# Mutations in a nanobody designed against restriction endonuclease subunit S

The target is restriction endonuclease subunit S from Bacillota, possibly a single domain of it.

Target sequence: MKLTWEQRKLGDVLEEFSNKSTVEDEYTVLSSTNTGMEFRDGRVSGTSNLGYKIIEIDDLVLSPQNLWLGNININNLEKGLVSPSYKTFKLRNIDKEFFRPQLRTKKMLELYKQASVQGASVVRRNLDMDLFEQIELNIPMIEEQAKIGEYFLRLFQVLCKHKKLI

Starting nanobody, numbered sequentially along the chain: EVQLVESGGGLVQAGGSLRLSCAASGSSIEFYIVGWYRQAPGKQRVVVASINTQGRIYYSNSVKGRFTISRDNAKNTVYLQMNSLKPEDTAVYYCWLGNAFGVSYWGQGTQVTVSS

Predicted complex (target, then binder):
């Protein structure tokens, strides 16, 4: 039996939102990096986080200026606040564990770079949202996505166990 | 299968200390972000302390200066030393391992109760 894969656009599986906090220090501050989500190192002397964006677990967070360097993550830490400089999205009709391993493949990083315009410096690029939303993925039916996502999780577990022995 | 087993919780008077331990099996903790979360009754589970894969330590403002997270890779164990405990520290404390690839493991939790 051959499963059908479809080509789908990022704009069809990501829904941008902006849910700004009106309460200082409402949740833990998080950062998105090219190696994952992390807790913000915590000395915030005299600065405000009013207007930071509230994100939930499983929300996608990216830096439009650093996306081409791999600054895109699905939040796995906790409900928290991110800087207004990030763009924040809900996942729609896509399995998060299927999608997460594909966020920073070599192919995807090149597509993000092509969707970005170089700014005032050689390392600074500005994401063009229309181009970003047109990026295409080959995606199976949702039930197959869940199976593939579970397989990726098992593979990562095996790799982490193997690296302990090396 | 990765398993996390917390121990060291209990009842303690305000101003007292407890040391939590989290023994991991099935994988090495050195390849994960390691952390302690807590959940007070009726509240969301939130981080209290973590060590990322680069060794960078985070503490929430509510515990900074009182709690110390550490790990011992040879024993595959994560610790939380909790000093100067307050009634507001009363919660179920969970050990957690995670990484950028979406792997996330939780312990069963251990109750910490701080009486005034």
């Amino acid at each position: 039996m051959k499963l059908t894969w479809e080509q789908r656009k990022l704009g069809d599986v990501l829904e941008e939102f902006s849910n700004k906090s009106t309460v200082e220090d409402e949740y833990t501050v998080l950062s998105s990096t090219n190696t994952g989500m992390e807790f913000r190192d915590g000395r915030v002397s005299g600065t405000s986080n009013l207007g930071y964006k509230i994100i939930e677990i499983d929300d996608l967070v990216l830096s439009p200026q650093n996306l081409w360097l791999g600054n895109i993550n699905i939040n796995n830490l906790e409900k928290g606040l991110v800087s207004p400089s990030y763009k924040t999205f809900k996942l729609r009709n896509i399995d998060k564990e299927f999608f997460r391993p594909q966020l920073r493949t070599k192919k995807m990083l090149e597509l993000y770079k092509q969707a970005s315009v170089q700014g005032a410096s050689v390392v600074r690029r500005n994401l063009d949202m229309d181009l970003f939303e047109q990026i295409e993925l080959n995606i199976p039916m949702i039930e197959e996505q869940a199976k593939i996502g579970e397989y990726f999780l098992r593979l990562f577990q095996v790799l982490c166990k193997h690296k302990k022995l090396i | 299968e990765v398993q996390l087993v917390e121990s060291g919780g209990g009842l303690v008077q305000a101003g007292g200390s407890l040391r939590l331990s989290c023994a991991a099996s099935g994988s090495s903790i050195e390849f994960y972000i390691v952390g302690w979360y807590r959940q007070a009754p009726g509240k969301q589970r939130v981080v209290v302390a973590s060590i990322n894969t680069q060794g960078r330590i985070y503490y929430s403002n509510s515990v900074k200066g009182r709690f110390t997270i550490s790990r011992d890779n040879a024993k595959n164990t994560v610790y939380l030393q909790m000093n100067s405990l307050k009634p507001e520290d009363t919660a179920v404390y969970y050990c957690w391992l995670g990484n950028a690839f979406g792997v996330s493991y939780w312990g069963q939790g251990t109750q910490v109760t701080v009486s005034s």

All structures and binding effects described here are computed predictions, not measurements.

1. Does I33V, at a CDR1 residue that only grazes target M37, weaken the predicted interaction? No, it is essentially unaffected, and the starting design stays. Valine makes no lasting contact with the target. Isoleucine probably contributes so little here that trimming a carbon costs almost nothing.

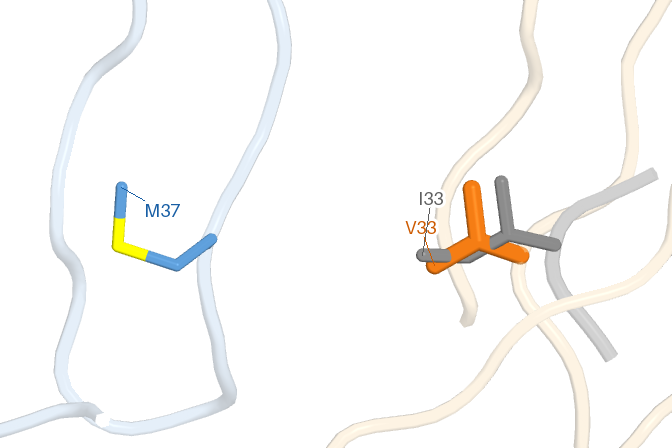
Binder mutation I33V near target M37, with the old side chain gray, the new one orange and target residues blue. Dashes in these pictures mark polar contacts in a single prediction; the text follows the consensus of the predictions, so the two can differ.

2. In CDR3, W96 rests against target L77 and Y105 hydrogen-bonds to target Q157. Does W96I/Y105F make the nanobody a weaker predicted binder? Yes, weaker, and the variant is dropped. It has no reliable modelled pose, so its contacts cannot be read. Losing tryptophan's broad ring or tyrosine's hydroxyl could be responsible.

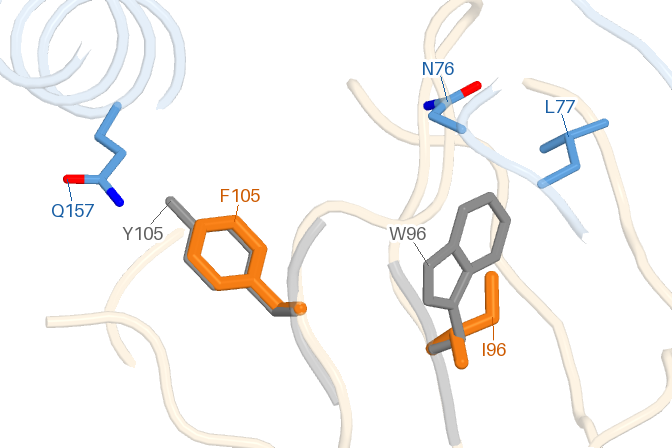
W96I/Y105F overlaid on the earlier design's pose, with target N76, L77 and Q157.

3. Also in CDR3, A100 brushes target T35, G36, R100 and R104, while S104 has no stable partner. How would you describe the predicted impact of A100S/S104N on binding? Positive, and this becomes the best design so far. Both new residues lightly touch target N76, and binder W96 gains packing against target F39. Small polar side chains may suit these polar surroundings, but the light contacts explain little, and neither mutation can be credited alone.

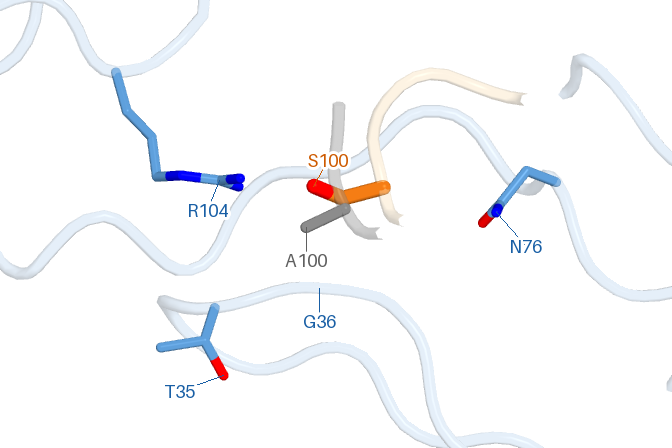
A100S with target T35, G36, N76 and R104.

4. F31 in CDR1 lies against target C160, K163 and L165, and Y58 in CDR2 against target F39, R40 and D41. Does F31Y/Y58R weaken the modelled interaction? Yes, greatly, so both are discarded. No trustworthy pose emerges. An arginine might be repelled by target R40, or the added hydroxyl at 31 might fit poorly, but the two effects cannot be separated.

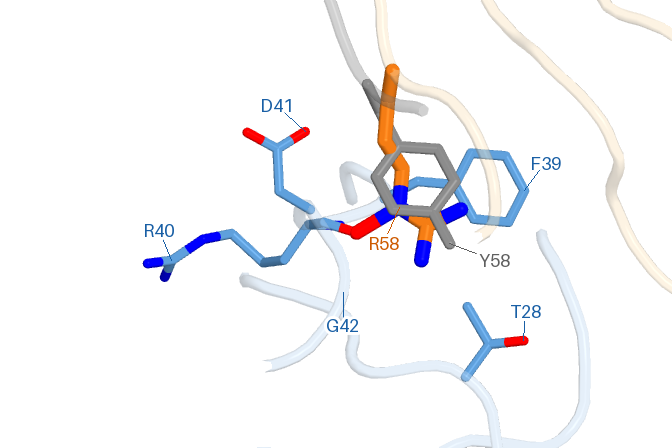
Y58R with target T28, F39, R40, D41 and G42.

5. S28 in CDR1 contacts target K163, and Y58 still spans target F39, R40 and D41. Does S28I/Y58H make this a weaker predicted binder? No, a stronger one, and it is the new best design so far. I28 keeps the K163 contact, while H58 packs only against F39. Binder Y32 now meets target C160, and framework Y37 and V47 form hydrogen bonds involving the backbone with target L77 and E78, respectively. A smaller ring at 58 may let the framework settle differently, although I28 could also contribute.

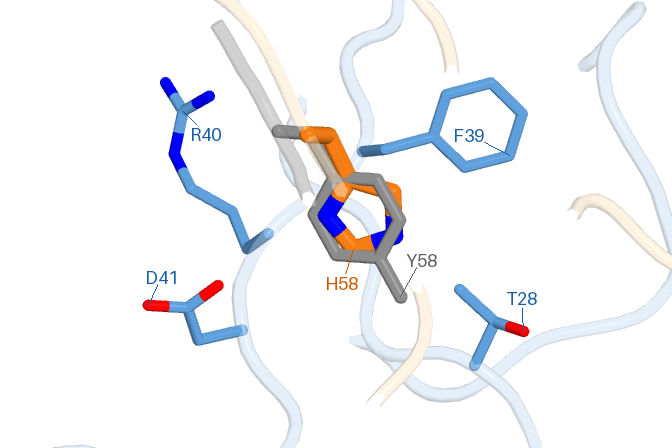
Y58H with target T28, F39, R40 and D41.

6. What is the expected impact of G102A, at a CDR3 glycine that skims target E97, R100 and L153? Negative, so glycine stays. Alanine has only a faint contact with target N76. The loop may need glycine's backbone flexibility, or there may be little room for even a methyl group.

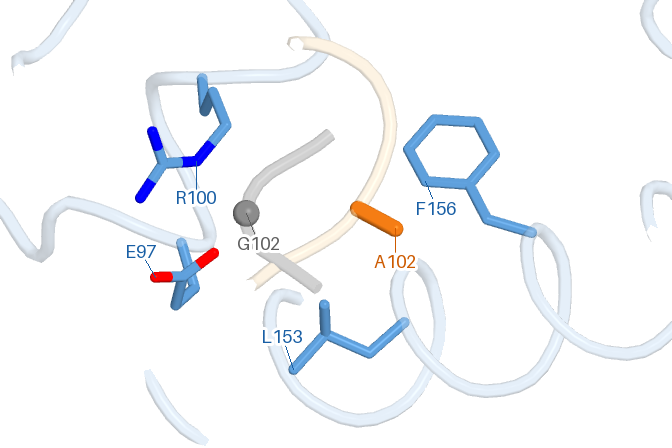
G102A with target E97, R100, L153 and F156.

7. Does W96P, replacing the CDR3 tryptophan that sits against target L77, weaken the predicted interaction? Yes, severely, and it is not kept. Proline has no consistent target contact, and binder S50 loses its packing on target F39. A new salt bridge from binder E30 to target K164 does not compensate. The large ring probably supports this hydrophobic patch, and proline may also distort the base of CDR3.

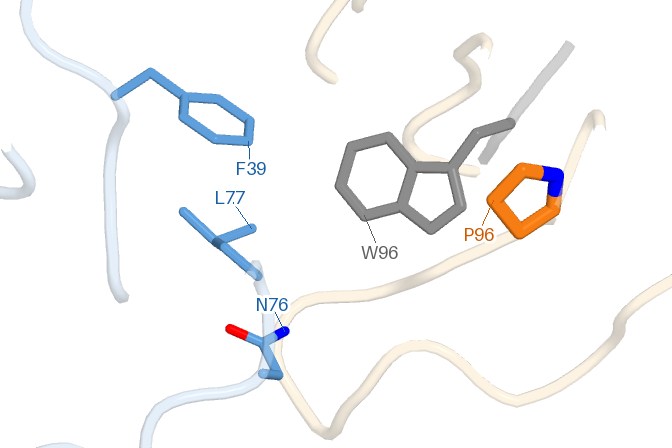
W96P with target F39, N76 and L77.

8. Binder H58 leans on target F39, and F101 in CDR3 on target F156. Is the H58Y/F101S variant expected to be a weaker binder? Yes, weaker, and it is set aside. Tyrosine again covers target F39, R40 and D41, but the framework hydrogen bonds gained in variant 5 disappear. S101 still touches F156 and bonds through its backbone to target R100. The framework change or the loss of an aromatic partner for F156 could explain the decline.

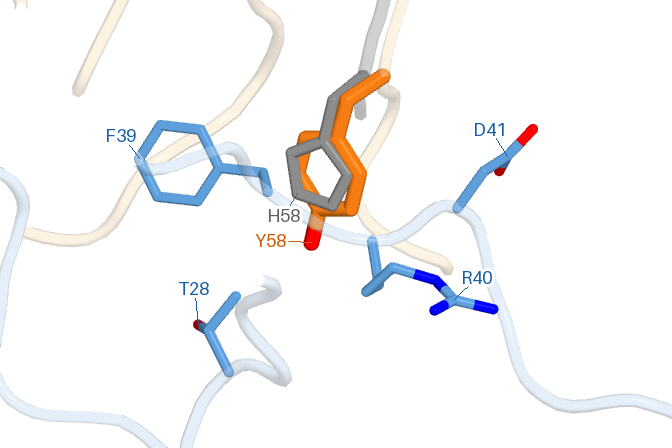
H58Y with target T28, F39, R40 and D41.

9. Binder G102 lightly touches target E97, R100 and L153, while Y105 both packs against and hydrogen-bonds to target Q157. How would you describe the predicted impact of G102P/Y105A? Strongly negative, and neither is retained. Proline presses against the residues that glycine only skimmed, and alanine loses hold of Q157. A stiffened loop and a missing tyrosine are both plausible causes.

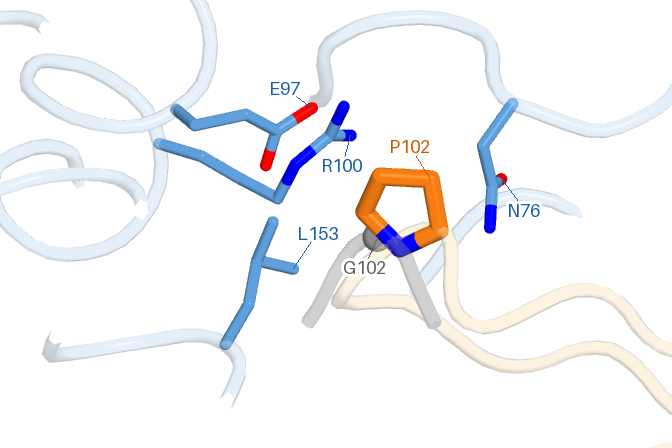
G102P with target N76, E97, R100 and L153.

10. Binder I28 contacts target K163, and H58 contacts target F39. Does I28F/H58I weaken the computed interaction? Yes, so the best design so far is unchanged. F28 lies against target K161 and K164 instead, and I58 touches target F39, R40 and D41. CDR1 picks up polar contacts, but binder Y32 leaves target C160 and binder N52 loses its hydrogen bond to target E38. The more hydrophobic pair may disturb how both loops sit.

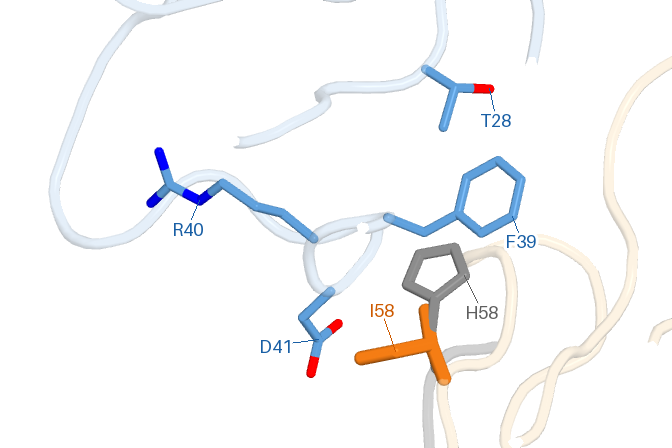
H58I with target T28, F39, R40 and D41.

11. V103 in CDR3 packs against target Q157. Does V103D make the nanobody a weaker predicted binder? Yes, much weaker, and valine stays. Aspartate does hydrogen-bond to Q157, but hydrophobic L153 and F156 lie nearby on the same target helix. Shedding water from a charged group there probably costs more than the bond returns.

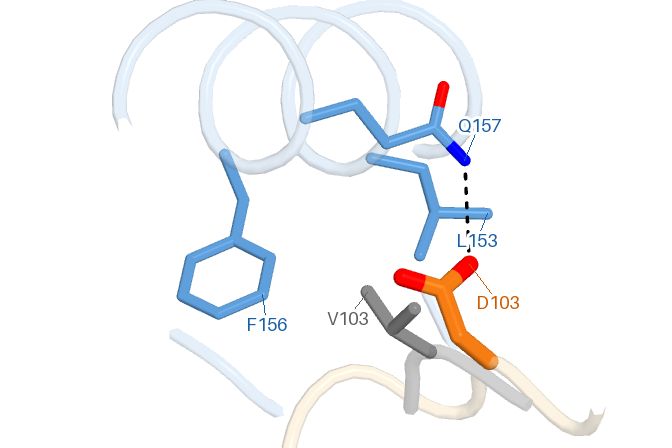
V103D with target L153, F156 and Q157.

12. In CDR2, Q54 has no regular target contact and H58 rests on target F39. What is the likely impact of Q54K/H58Y on modelled binding? Negative, and the pair is dropped. Lysine just reaches target N34 and T35, and tyrosine spreads over target F39, R40 and D41. As in variant 8, binder Y37 and V47 lose their hydrogen bonds to target L77 and E78. The repetition suggests that histidine suits position 58 better, although neither variant isolates it.

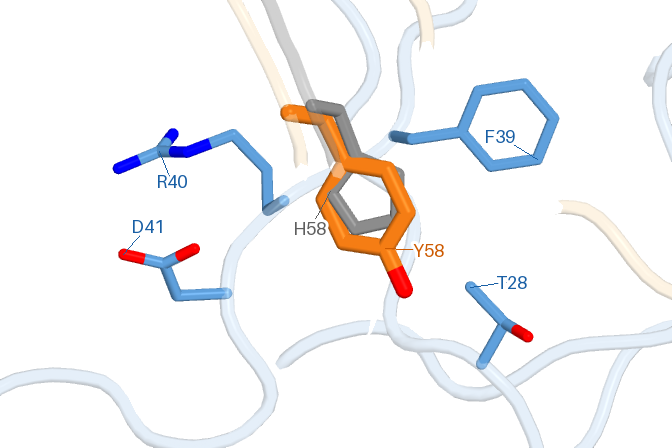
H58Y with target T28, F39, R40 and D41.

13. Does I33Q, at the CDR1 isoleucine that barely reaches target M37, weaken the predicted interaction? No, it tightens greatly, making this the best design so far. Glutamine hydrogen-bonds to the backbone of M37. Binder V2 and Y32 also gain hydrogen bonds with target Q157 and C160, respectively, while binder I28 and F31 give up some packing. The exposed backbone of this target strand probably favors a long polar side chain, offering a bond that neither isoleucine nor valine can accept or donate through its side chain.

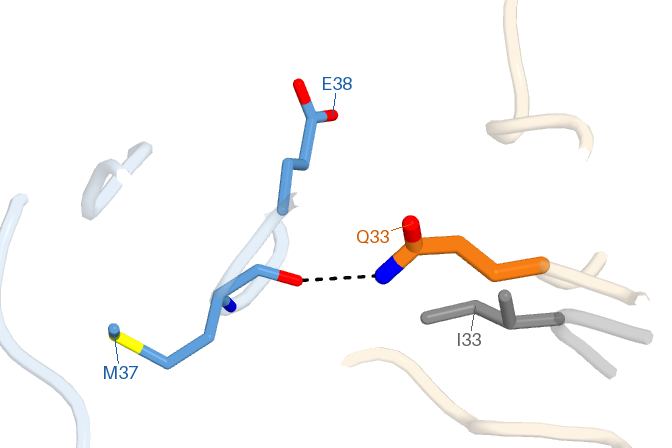
I33Q with target M37 and E38.

14. The backbone of binder G102 now hydrogen-bonds to target N76 and R100. Does G102S make this a weaker predicted binder? Yes, far weaker, so glycine remains. Serine bonds to target E97 and R100, but the pose moves, and binder V2 and Y32 lose their new bonds to the target helix. As with alanine, even a small side chain seems hard to accommodate here.

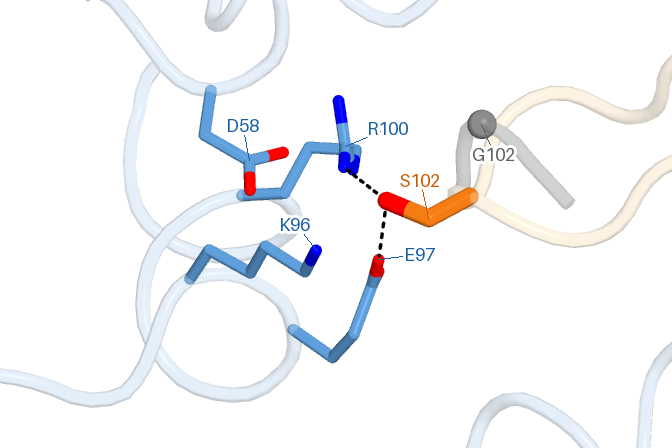
G102S with target D58, K96, E97 and R100, the old binder overlaid on the new pose.

15. R56 in CDR2 forms a salt bridge with target E38, bonds to the backbone of target F39 and lies against the like-charged target R40. How would you describe the predicted impact of R56N? Negligible, and the design keeps arginine. Asparagine holds no lasting contact, and binder H58 loses a hydrogen bond to target D41. Relief from repulsion by R40 may offset the lost attractions.

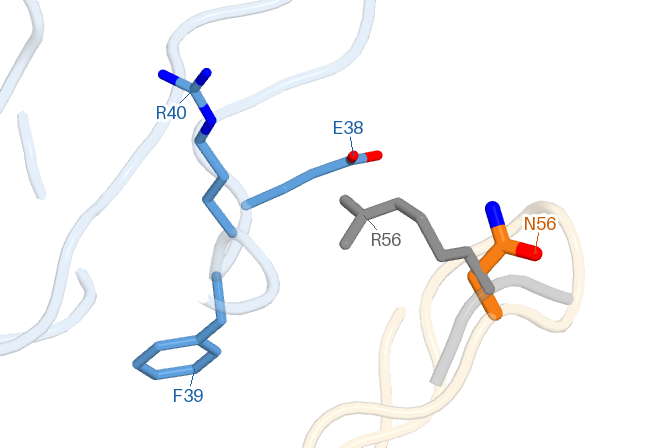
R56N with target E38, F39 and R40.

16. Binder H58 packs on target F39 and hydrogen-bonds to target D41 and the backbone of R40, while G102 bonds to target N76 and R100. Does H58M/G102Q weaken the modelled interaction? Yes, sharply, and both are discarded. Methionine packs against the same residues without histidine's hydrogen bonds, and glutamine reaches target K96. The pose shifts, with binder V2 and Y32 losing the same bonds as in variant 14. That resemblance points toward position 102, though methionine may share responsibility.

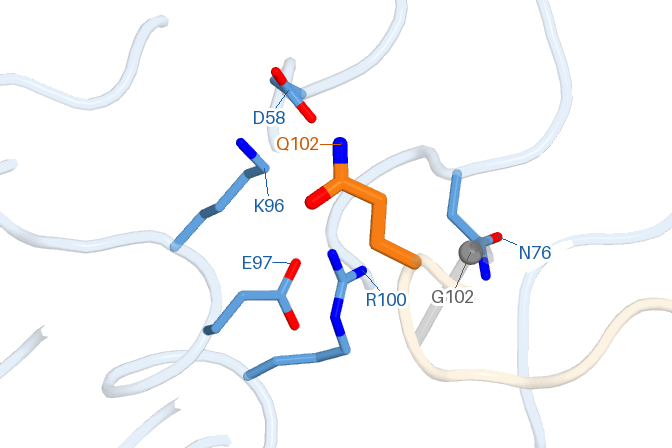
G102Q with target D58, N76, K96, E97 and R100, the old binder overlaid on the new pose.

17. N99 in CDR3 makes only glancing contact with target F156. Does N99F make the nanobody a weaker predicted binder? Yes, weaker, and it is not kept. Phenylalanine packs against target C160, while binder V2 and Y32 lose their hold on that residue and V2 its bond to target Q157. The bulky ring appears to displace contacts worth more than its own.

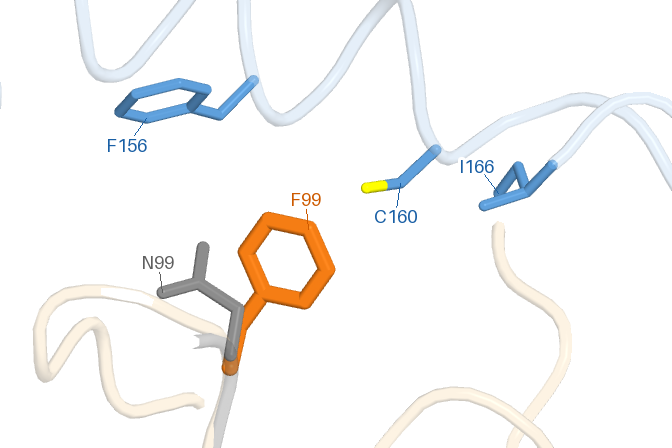
N99F with target F156, C160 and I166.

The best design overall is variant 13, which carries S28I/I33Q/Y58H/A100S/S104N. It has a confidently modelled interface and is predicted to bind far better than the starting nanobody.

Final sequence: EVQLVESGGGLVQAGGSLRLSCAASGSIIEFYQVGWYRQAPGKQRVVVASINTQGRIHYSNSVKGRFTISRDNAKNTVYLQMNSLKPEDTAVYYCWLGNSFGVNYWGQGTQVTVSS

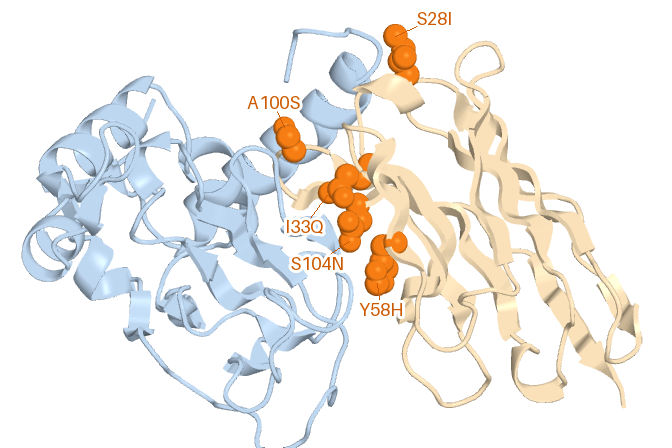
The whole final complex, with the target pale blue, the binder pale orange and side chains that differ from the start as orange spheres.

Along the target's M37 to D41 stretch, the predictions favor polar side chains that can reach the backbone. Glutamine at binder position 33 gives the clearest gain from a single mutation. Histidine at 58 combines packing on target F39 with hydrogen bonds, though it is only ever changed alongside another residue. Arginine at 56 appears dispensable despite its salt bridge.

Around target F39 and L77, the predictions favor keeping the large ring of binder W96, together with framework Y37 and V47. The target helix from L153 to C160 is met by hydrophobic F101 and V103 and by Y105, with binder V2 and Y32 adding hydrogen bonds. Near target T35 and N76, the small polar pair S100 and N104 is favored, and binder position 102 does best as glycine.

The changes to avoid are any of the tested side chains at binder position 102, a negative charge at 103, proline at 96 and a bulky ring at 99. A new contact is not enough on this target, since several variants gain one and are still predicted to bind more weakly.